Designing a minibinder against a DUF1934 protein

The target was a DUF1934 domain-containing protein from Bacillota, with this sequence: MWYNIHGDGKCIKQKISTISLFFKQDGQSETIEYKSKGILHVGQKTQLSFDTKEGTIEITYGKEGIILKHGISMLKFDFDKEVWNQYQLPYGLVPLKTKLLKFEANEDRIKMKYDLYDQNGLISTAYILITMIPYSFQEEL

The starting minibinder was: MSKPAKESLRLVAELEKNYKDSKALQKLMYELKVNLKKYPKSFTKADLDLIESKFRKVKSKVKIELPDEALLFNAVLKLIEKIKEQ

Structure prediction before any mutation:
Amino acid sequence: MWYNIHGDGKCIKQKISTISLFFKQDGQSETIEYKSKGILHVGQKTQLSFDTKEGTIEITYGKEGIILKHGISMLKFDFDKEVWNQYQLPYGLVPLKTKLLKFEANEDRIKMKYDLYDQNGLISTAYILITMIPYSFQEEL
Amino acid sequence: MSKPAKESLRLVAELEKNYKDSKALQKLMYELKVNLKKYPKSFTKADLDLIESKFRKVKSKVKIELPDEALLFNAVLKLIEKIKEQ
Repeated sequence: MWYNIHGDGKCIKQKISTISLFFKQDGQSETIEYKSKGILHVGQKTQLSFDTKEGTIEITYGKEGIILKHGISMLKFDFDKEVWNQYQLPYGLVPLKTKLLKFEANEDRIKMKYDLYDQNGLISTAYILITMIPYSFQEEL
Repeated sequence: MSKPAKESLRLVAELEKNYKDSKALQKLMYELKVNLKKYPKSFTKADLDLIESKFRKVKSKVKIELPDEALLFNAVLKLIEKIKEQ
């Protein structure tokens, strides 16, 4: 049970009518796009969550960094330093190092750019753009 | 041809048969990565060129729909390149 995203005062929970996630890797033509409904929690940390047929996607960010989750897999990012992760695939763990290159977030969009390394060097540079359109304020915390 | 090189080619042949199934694709790519990493000195340049050529052909047929698929494709190709440089 995650305590106190809502417990220390005013937190905002928003239903998001449209989330578009655009993922691009290495500047190549291959892109991955999700569209869904979701939930944005704004408090000490901000968390966007939405379901896809391939699993739940969550992004959590605050002063201490960024966490991206997709299903059972998780990447952690620090704003100031590179971070080693044990990235969970269904069939095993892959050690990956993250280097955050850019992070910008507001109520309408999240932009993120990062490098992924393994023990042999740079694997990819990734770019994520998330856009969010809330419901017409139909749900309140 | 070494046992690890034969196993890698077997795995790529399975990839050619199963690339439309995302779970099979990811499982086989992970197994290929493990085999390459465990036995890097067991591959000649010719072995690696053949494995890479067939693997890239599989990649060209796949519409990548998941970040984990993209990750595994890149990790395997990066590893093949690293082994060739040894």

Every structure and binding outcome described here was computed, and none was measured.

The first variant carried Ala70→Ser/Leu79→Thr, both in the binder's fourth helix, where Ala70 grazed target Gln25 and Leu79 grazed target Asn120. Swapped into the starting design, the pair greatly boosted predicted binding, and the variant became the incumbent, the design to beat. Ser70 hydrogen-bonded to target Gln25 and Thr79 to target Asn120, against which binder Lys78 now packed. Hydroxyls plausibly suited these amide side chains better than hydrocarbon did, though this variant could not divide the credit.

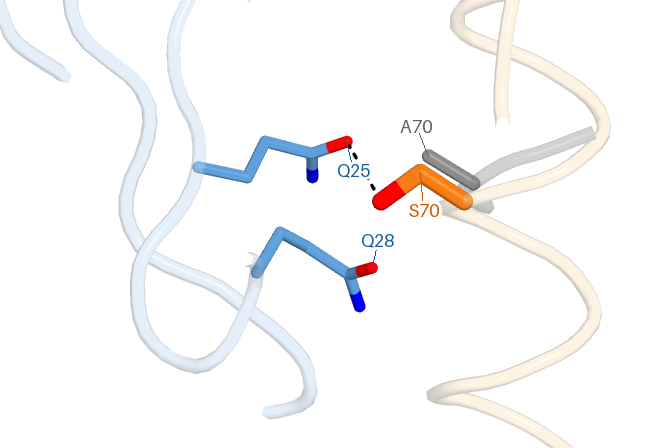
Ala70→Ser beside target Gln25 and Gln28, with the old side chain gray, the new one orange and target residues blue. Throughout, dashed lines are the polar contacts of just the one model drawn; a bond that most other predictions lack is treated as absent in the text.

Pro67→Glu/Lys78→Leu changed the same helix. Pro67 rested on target Phe23 and Ile32, and Lys78 on target Asn120, Gly121 and Ile123. With both mutations in place, the binder was predicted to fall far short of the incumbent. No reliable bound structure emerged. A charge beside hydrophobic residues may have been costly, as may the loss of the lysine's contacts.

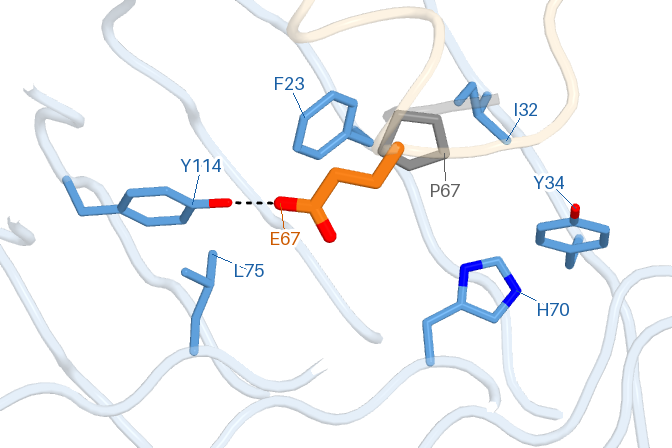
Pro67→Glu with target Phe23, Ile32, Tyr34 and His70.

Pro67→Ile replaced that proline alone, again over target Phe23 and Ile32. This variant was a keeper, predicted to bind better. Ile67 packed against target Phe23 and Tyr34, suggesting that a branched hydrocarbon fitted the aromatic patch well. Binder Ile64 also gained contact with target Glu30, while binder Ser70 and Asn74 added hydrogen bonds to target Gln28 and Gln25, respectively.

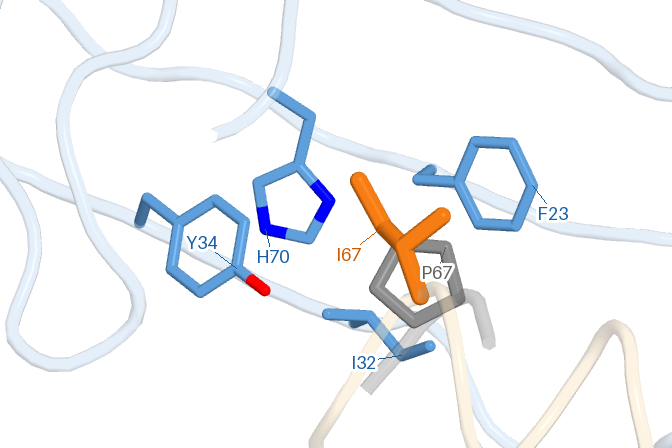
Pro67→Ile with target Phe23, Ile32, Tyr34 and His70.

Ser70→Met removed the hydroxyl that bonded to target Gln25 and Gln28. Following this mutation, the complex showed severely impaired predicted binding, and the binder could not be placed with confidence. Methionine probably needed more room while offering no good substitute for those hydrogen bonds.

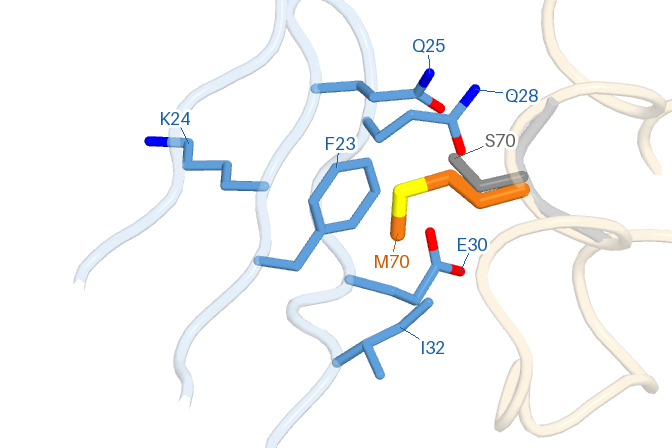
Ser70→Met with target Phe23, Gln25, Gln28 and Glu30.

Ser70→Ala took the same hydroxyl away from the two target glutamines, this time by shrinking the side chain. The binder was now expected to bind less readily, so serine stayed. Ala70 made only a backbone hydrogen bond to target Gln25, and gains elsewhere, including a salt bridge from binder Glu65 to target Lys53, did not compensate. The hydroxyl itself appeared to matter.

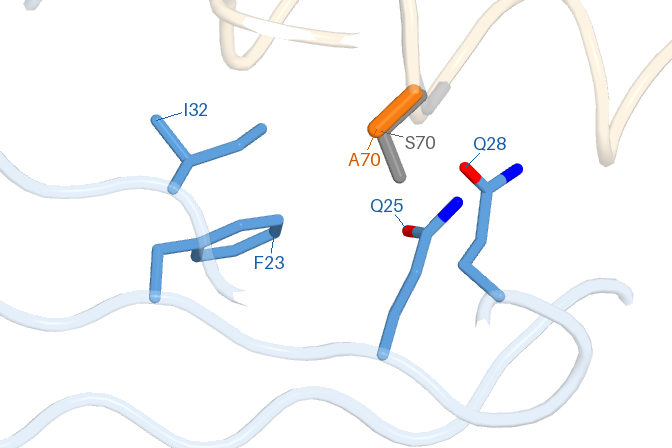
Ser70→Ala with target Phe23, Gln25, Gln28 and Ile32.

Thr79→Ala trimmed a fourth-helix residue that, in the incumbent, only brushed target Asp118 and Asn120. The variant was predicted to bind more tightly and was carried forward. Ala79 made little contact, but binder Lys78 gained a hydrogen bond to the backbone of target Leu122. Threonine's hydroxyl was apparently dispensable, and alanine's stronger preference for helices may have steadied this stretch.

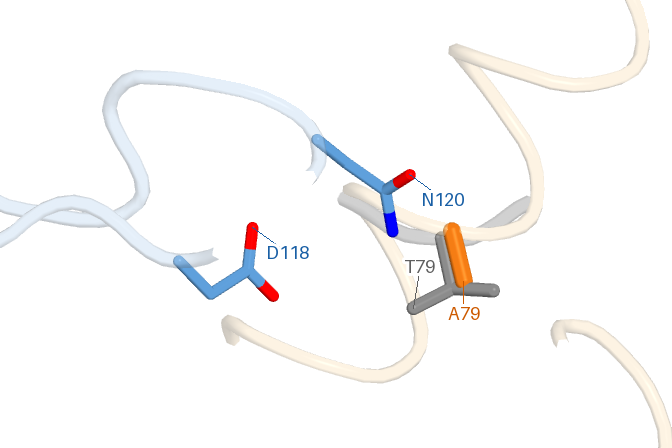
Thr79→Ala with target Asp118 and Asn120.

Leu66→Glu/Leu72→Phe altered a loop leucine lying against target Glu54 and a fourth-helix leucine lying against target Leu89. Introduced into the incumbent, the pair sharply impaired predicted binding. Glu66 put one negative charge beside another on target Glu54. Phe72 kept target Leu89 and reached target Tyr91, but binder Asp68 lost its own contact with that leucine. Repulsion was a likely contributor, though the bulkier ring could also have hurt.

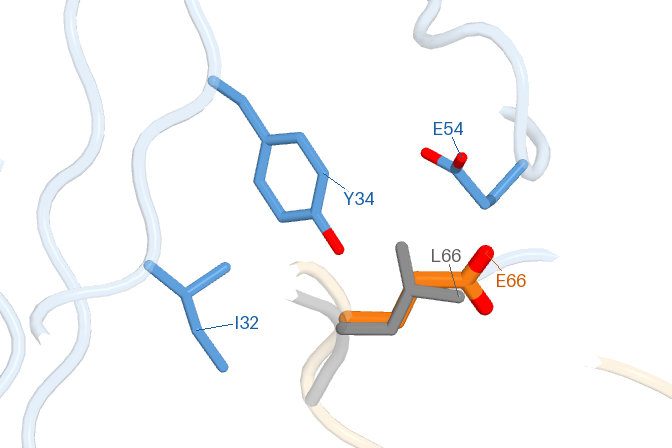
Leu66→Glu with target Ile32, Tyr34 and Glu54.

Ser70→His put a polar ring where serine bonded to target Gln25 and Gln28. With histidine in place, the binder underperformed the incumbent in the prediction. His70 packed against target Phe22 and Ser124 and hydrogen-bonded to target Glu30 and Ser124. Meanwhile binder Ile67 lost target Phe23, and binder Asn74 lost its bond to target Gln28. The ring seemingly found new partners at its neighbors' expense.

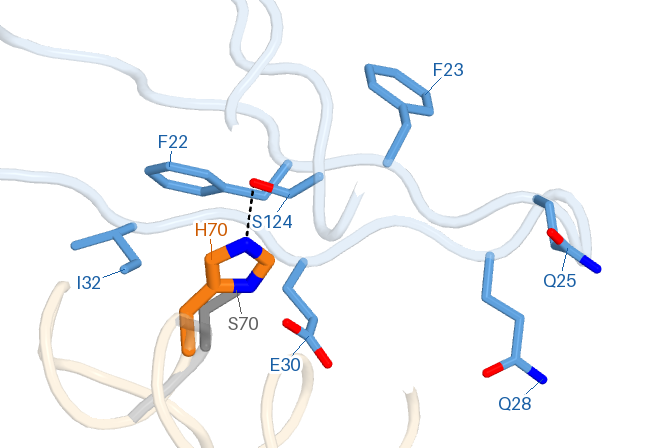
Ser70→His with target Phe22, Gln25, Gln28, Glu30 and Ser124.

In Lys63→Arg/Asp68→Leu, the original loop lysine scarcely reached target Glu30, whereas Asp68, in the fourth helix, hydrogen-bonded to target Tyr87 and leaned on target Leu89. This variant was dropped, with far worse predicted binding and no dependable bound arrangement. Leucine cannot accept the tyrosine's hydrogen bond with its side chain, making it the likelier culprit, although neither mutation was tried alone.

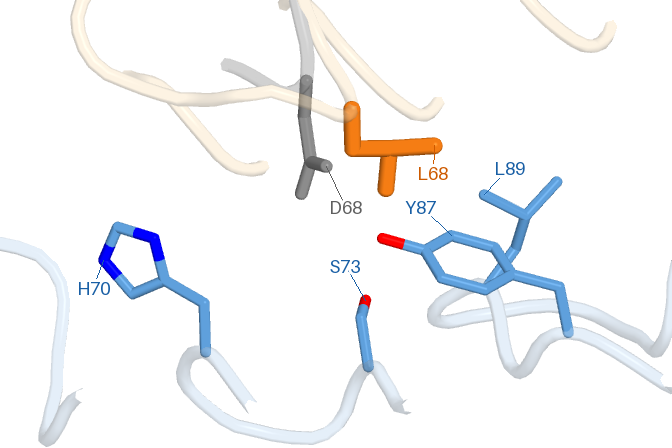
Asp68→Leu with target His70, Ser73, Tyr87 and Leu89.

Lys27→Trp changed the binder's second helix, where the lysine lay against target Tyr91. Following the swap, predicted binding fell steeply, and the model was too uncertain to read contacts from. Lysine can lay its flexible chain along an aromatic ring with its charge nearby, an arrangement that rigid, neutral tryptophan may have failed to replace.

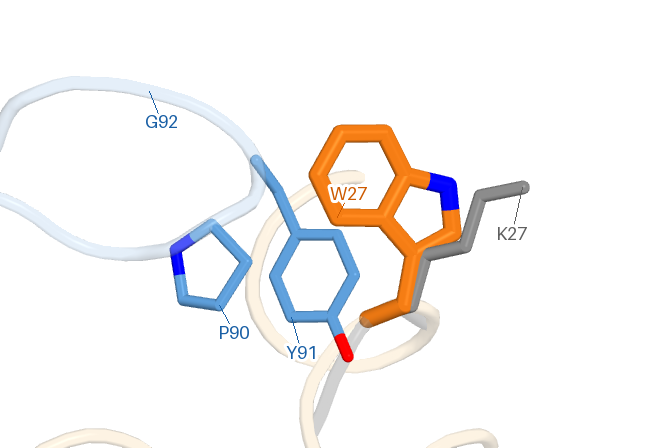
Lys27→Trp overlaid on the incumbent's pose, with target Pro90, Tyr91 and Gly92.

Ser70→Asn/Leu72→Val enlarged the serine bonded to target Gln25 and Gln28 and shortened the leucine touching target Leu89. The binder was now predicted to engage far less readily, and no trustworthy pose was found. Asparagine may have had the wrong reach despite being polar, or valine may have packed poorly; the two effects could not be separated.

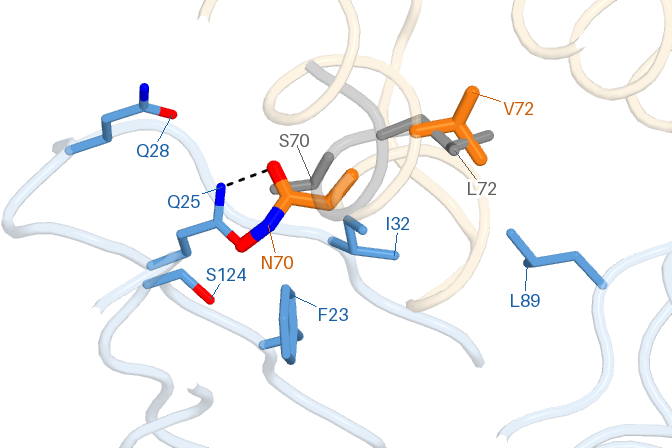
Ser70→Asn/Leu72→Val with target Gln25, Gln28 and Leu89.

Ser70→Ile offered serine's partners, target Gln25 and Gln28, a branched hydrocarbon. The variant was modelled as binding much more loosely than the incumbent. The binder shifted, with Ile70 settling against target Ile123, binder Ile67 losing target Phe23 and gaining target Tyr87, and binder Tyr30 leaving target Gly92 and Val94. The original pose apparently could not accommodate nonpolar bulk here.

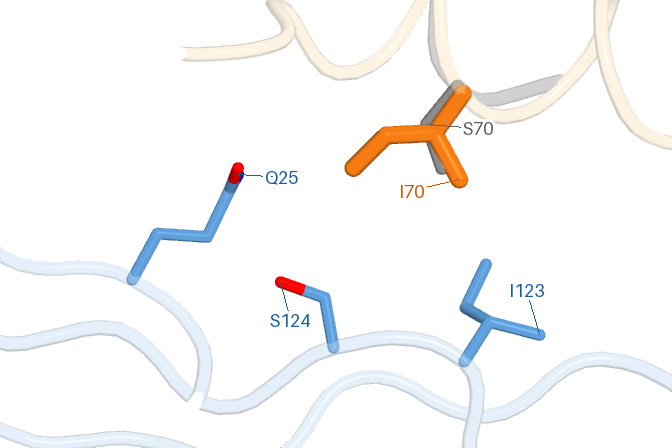
Ser70→Ile with target Gln25, Ile123 and Ser124, the incumbent overlaid on the variant's pose.

Lys27→Leu put an aliphatic residue in place of the lysine resting on target Tyr91. Swapped into the incumbent, it badly impaired predicted binding and left the binder's placement uncertain. Since leucine and tryptophan both fared poorly, hydrophobicity alone seemed insufficient, and lysine's charge or flexibility probably counted.

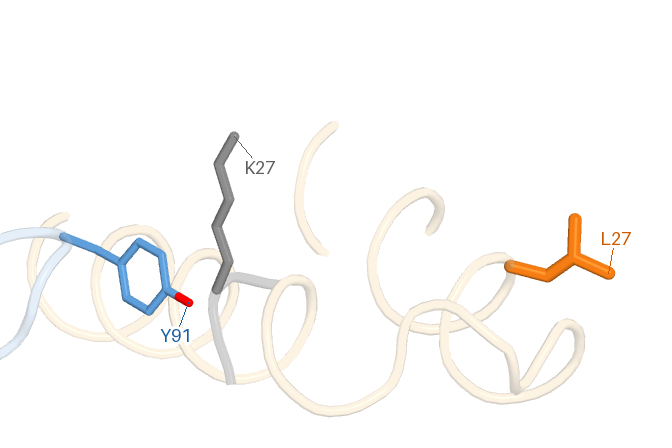
Lys27→Leu overlaid on the incumbent's pose, with target Tyr91.

Glu65→Leu/Ile67→Tyr changed a loop glutamate that skimmed target Ile32 and Tyr34, and the isoleucine nestled against those two and target Phe23. With this pair in place, the binder trailed the incumbent by a wide predicted margin. No convincing complex was obtained. Tyrosine may have been too large or too polar for the patch, though the loop mutation could have contributed.

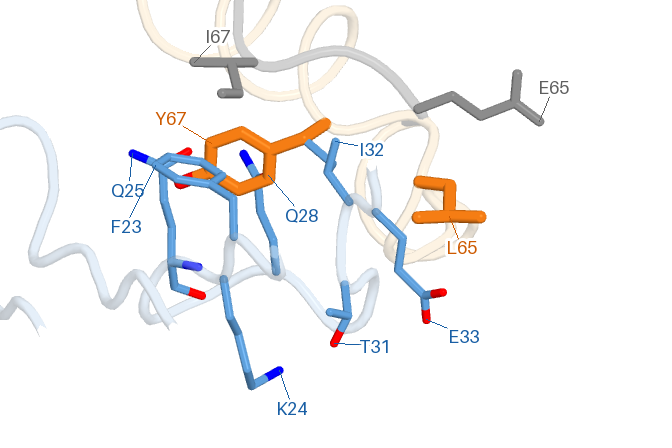
Glu65→Leu/Ile67→Tyr overlaid on the incumbent's pose, with target Phe23, Gln25, Gln28 and Ile32.

Glu65→Lys/Leu66→Lys placed two positive charges in the loop, where Glu65 lightly touched target Ile32 and Tyr34 and Leu66 met target Glu54. The variant was discarded, with much worse predicted binding. Lys65 stayed peripheral and Lys66 formed a salt bridge with target Glu54, while binder Lys78 lost contact with target Gly121 and Leu122. The local contacts did not explain so large a decline.

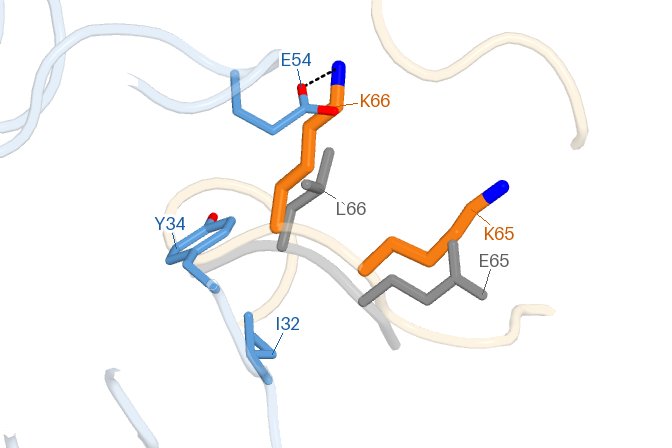
Glu65→Lys/Leu66→Lys with target Ile32, Tyr34 and Glu54.

Lys33→Tyr/Leu66→Ser replaced a second-helix lysine that hardly reached target Val94 and Asp118, along with the loop leucine on target Glu54. Following these mutations, the complex showed improved predicted binding, and both joined the incumbent. Tyr33 packed against target Val94 and hydrogen-bonded to target Asp118, which also gained a salt bridge with binder Lys37. Ser66 made only glancing contacts. Tyrosine's ring and hydroxyl plausibly suited that mixed surface, but the smaller loop residue may have helped too.

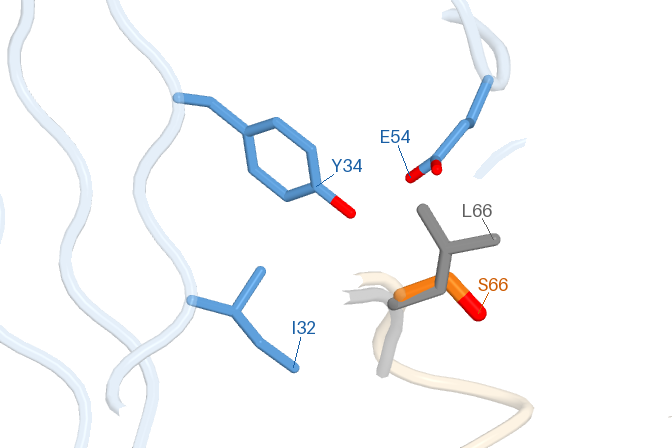
Leu66→Ser with target Ile32, Tyr34 and Glu54.

Glu65→Lys then came alone, at a loop position on the fringe of target Ile32, Tyr34 and Glu54. The binder was expected to bind about as before, and the incumbent stayed. Lys65 made the same faint contacts. This pointed to Leu66→Lys as the problem in the earlier double-lysine variant, although the surrounding sequence had since changed.

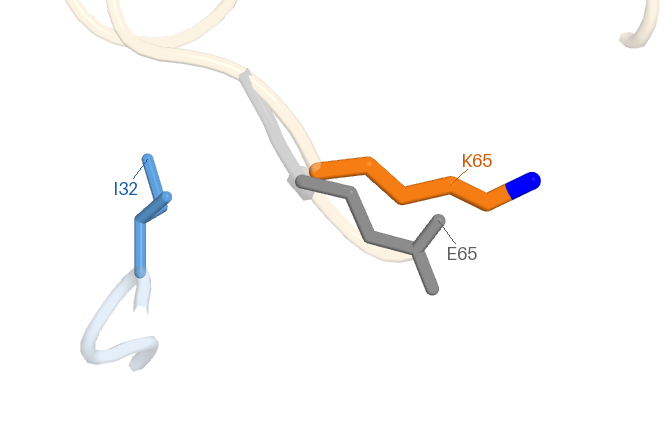
Glu65→Lys with target Ile32.

Ile67→Pro restored the starting residue where isoleucine now touched target Phe23, Tyr34 and His70. The variant was predicted to bind more loosely and was set aside. Pro67 contacted target Phe23 and Ile32, but binder Ile64 lost its packing against target Glu30, and binder Ser70 lost its bonds to target Gln28. Isoleucine thus seemed both to fill the patch and to position its neighbors.

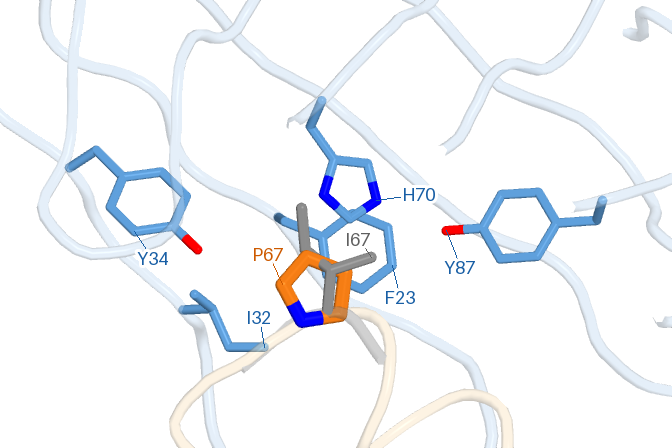
Ile67→Pro with target Phe23, Ile32, Tyr34 and His70.

Leu71→Ala shortened a fourth-helix residue seated against target Tyr87 and Leu96. Introduced into the incumbent, it greatly weakened predicted binding. Ala71 reached neither partner and merely brushed target Gln25, while binder Asp68 lost target Leu89 and binder Tyr30 lost its bond to the backbone of target Leu93. Removing the leucine probably left a gap in the hydrophobic packing.

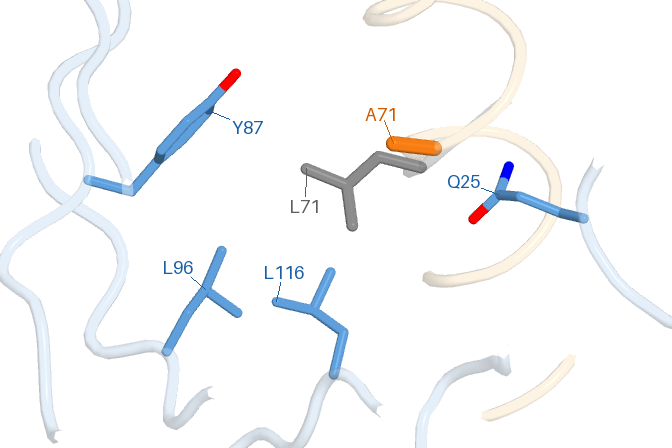
Leu71→Ala with target Gln25, Tyr87, Leu96 and Leu116.

The best design overall carried Lys33→Tyr/Leu66→Ser/Pro67→Ile/Ala70→Ser/Leu79→Ala. It was predicted to bind far better than the start, with a confidently modelled interface. Its sequence was: MSKPAKESLRLVAELEKNYKDSKALQKLMYELYVNLKKYPKSFTKADLDLIESKFRKVKSKVKIESIDESLLFNAVLKAIEKIKEQ

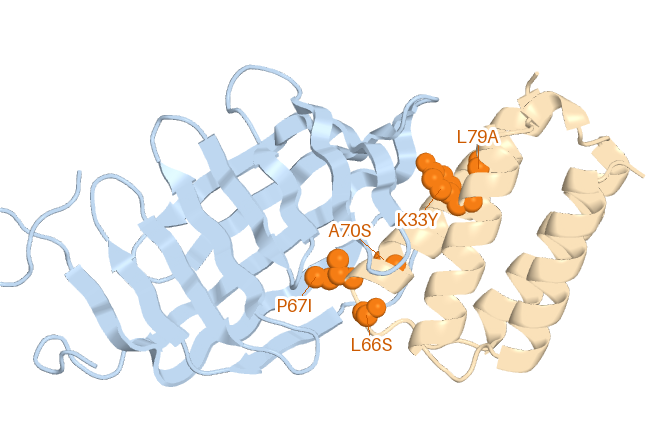
The whole final complex, with the target pale blue, the binder pale orange and side chains that differ from the start as orange spheres.

The predictions favored a binder whose fourth helix combined hydrophobic packing with well-placed hydrogen bonds. That meant isoleucine at 67 against target Phe23, Tyr34 and His70, leucine at 71 against target Tyr87 and Leu96, and serine's small hydroxyl at 70 for target Gln25 and Gln28. Binder Asp68 and Leu72 served target Tyr87 and Leu89, though they were only mutated alongside other positions. Alanine was preferred to threonine at 79. On the second helix, the predictions favored Lys27 against target Tyr91, and Tyr33 against target Val94 and Asp118, the latter assessed only together with Ser66 in the loop.

They disfavored enlarging binder Ser70 or removing its hydroxyl, proline at 67, alanine at 71, and leucine or tryptophan at 27. On the weaker evidence of paired mutations, they also argued against glutamate or tyrosine at 67 and either charge at 66, even one that made a salt bridge.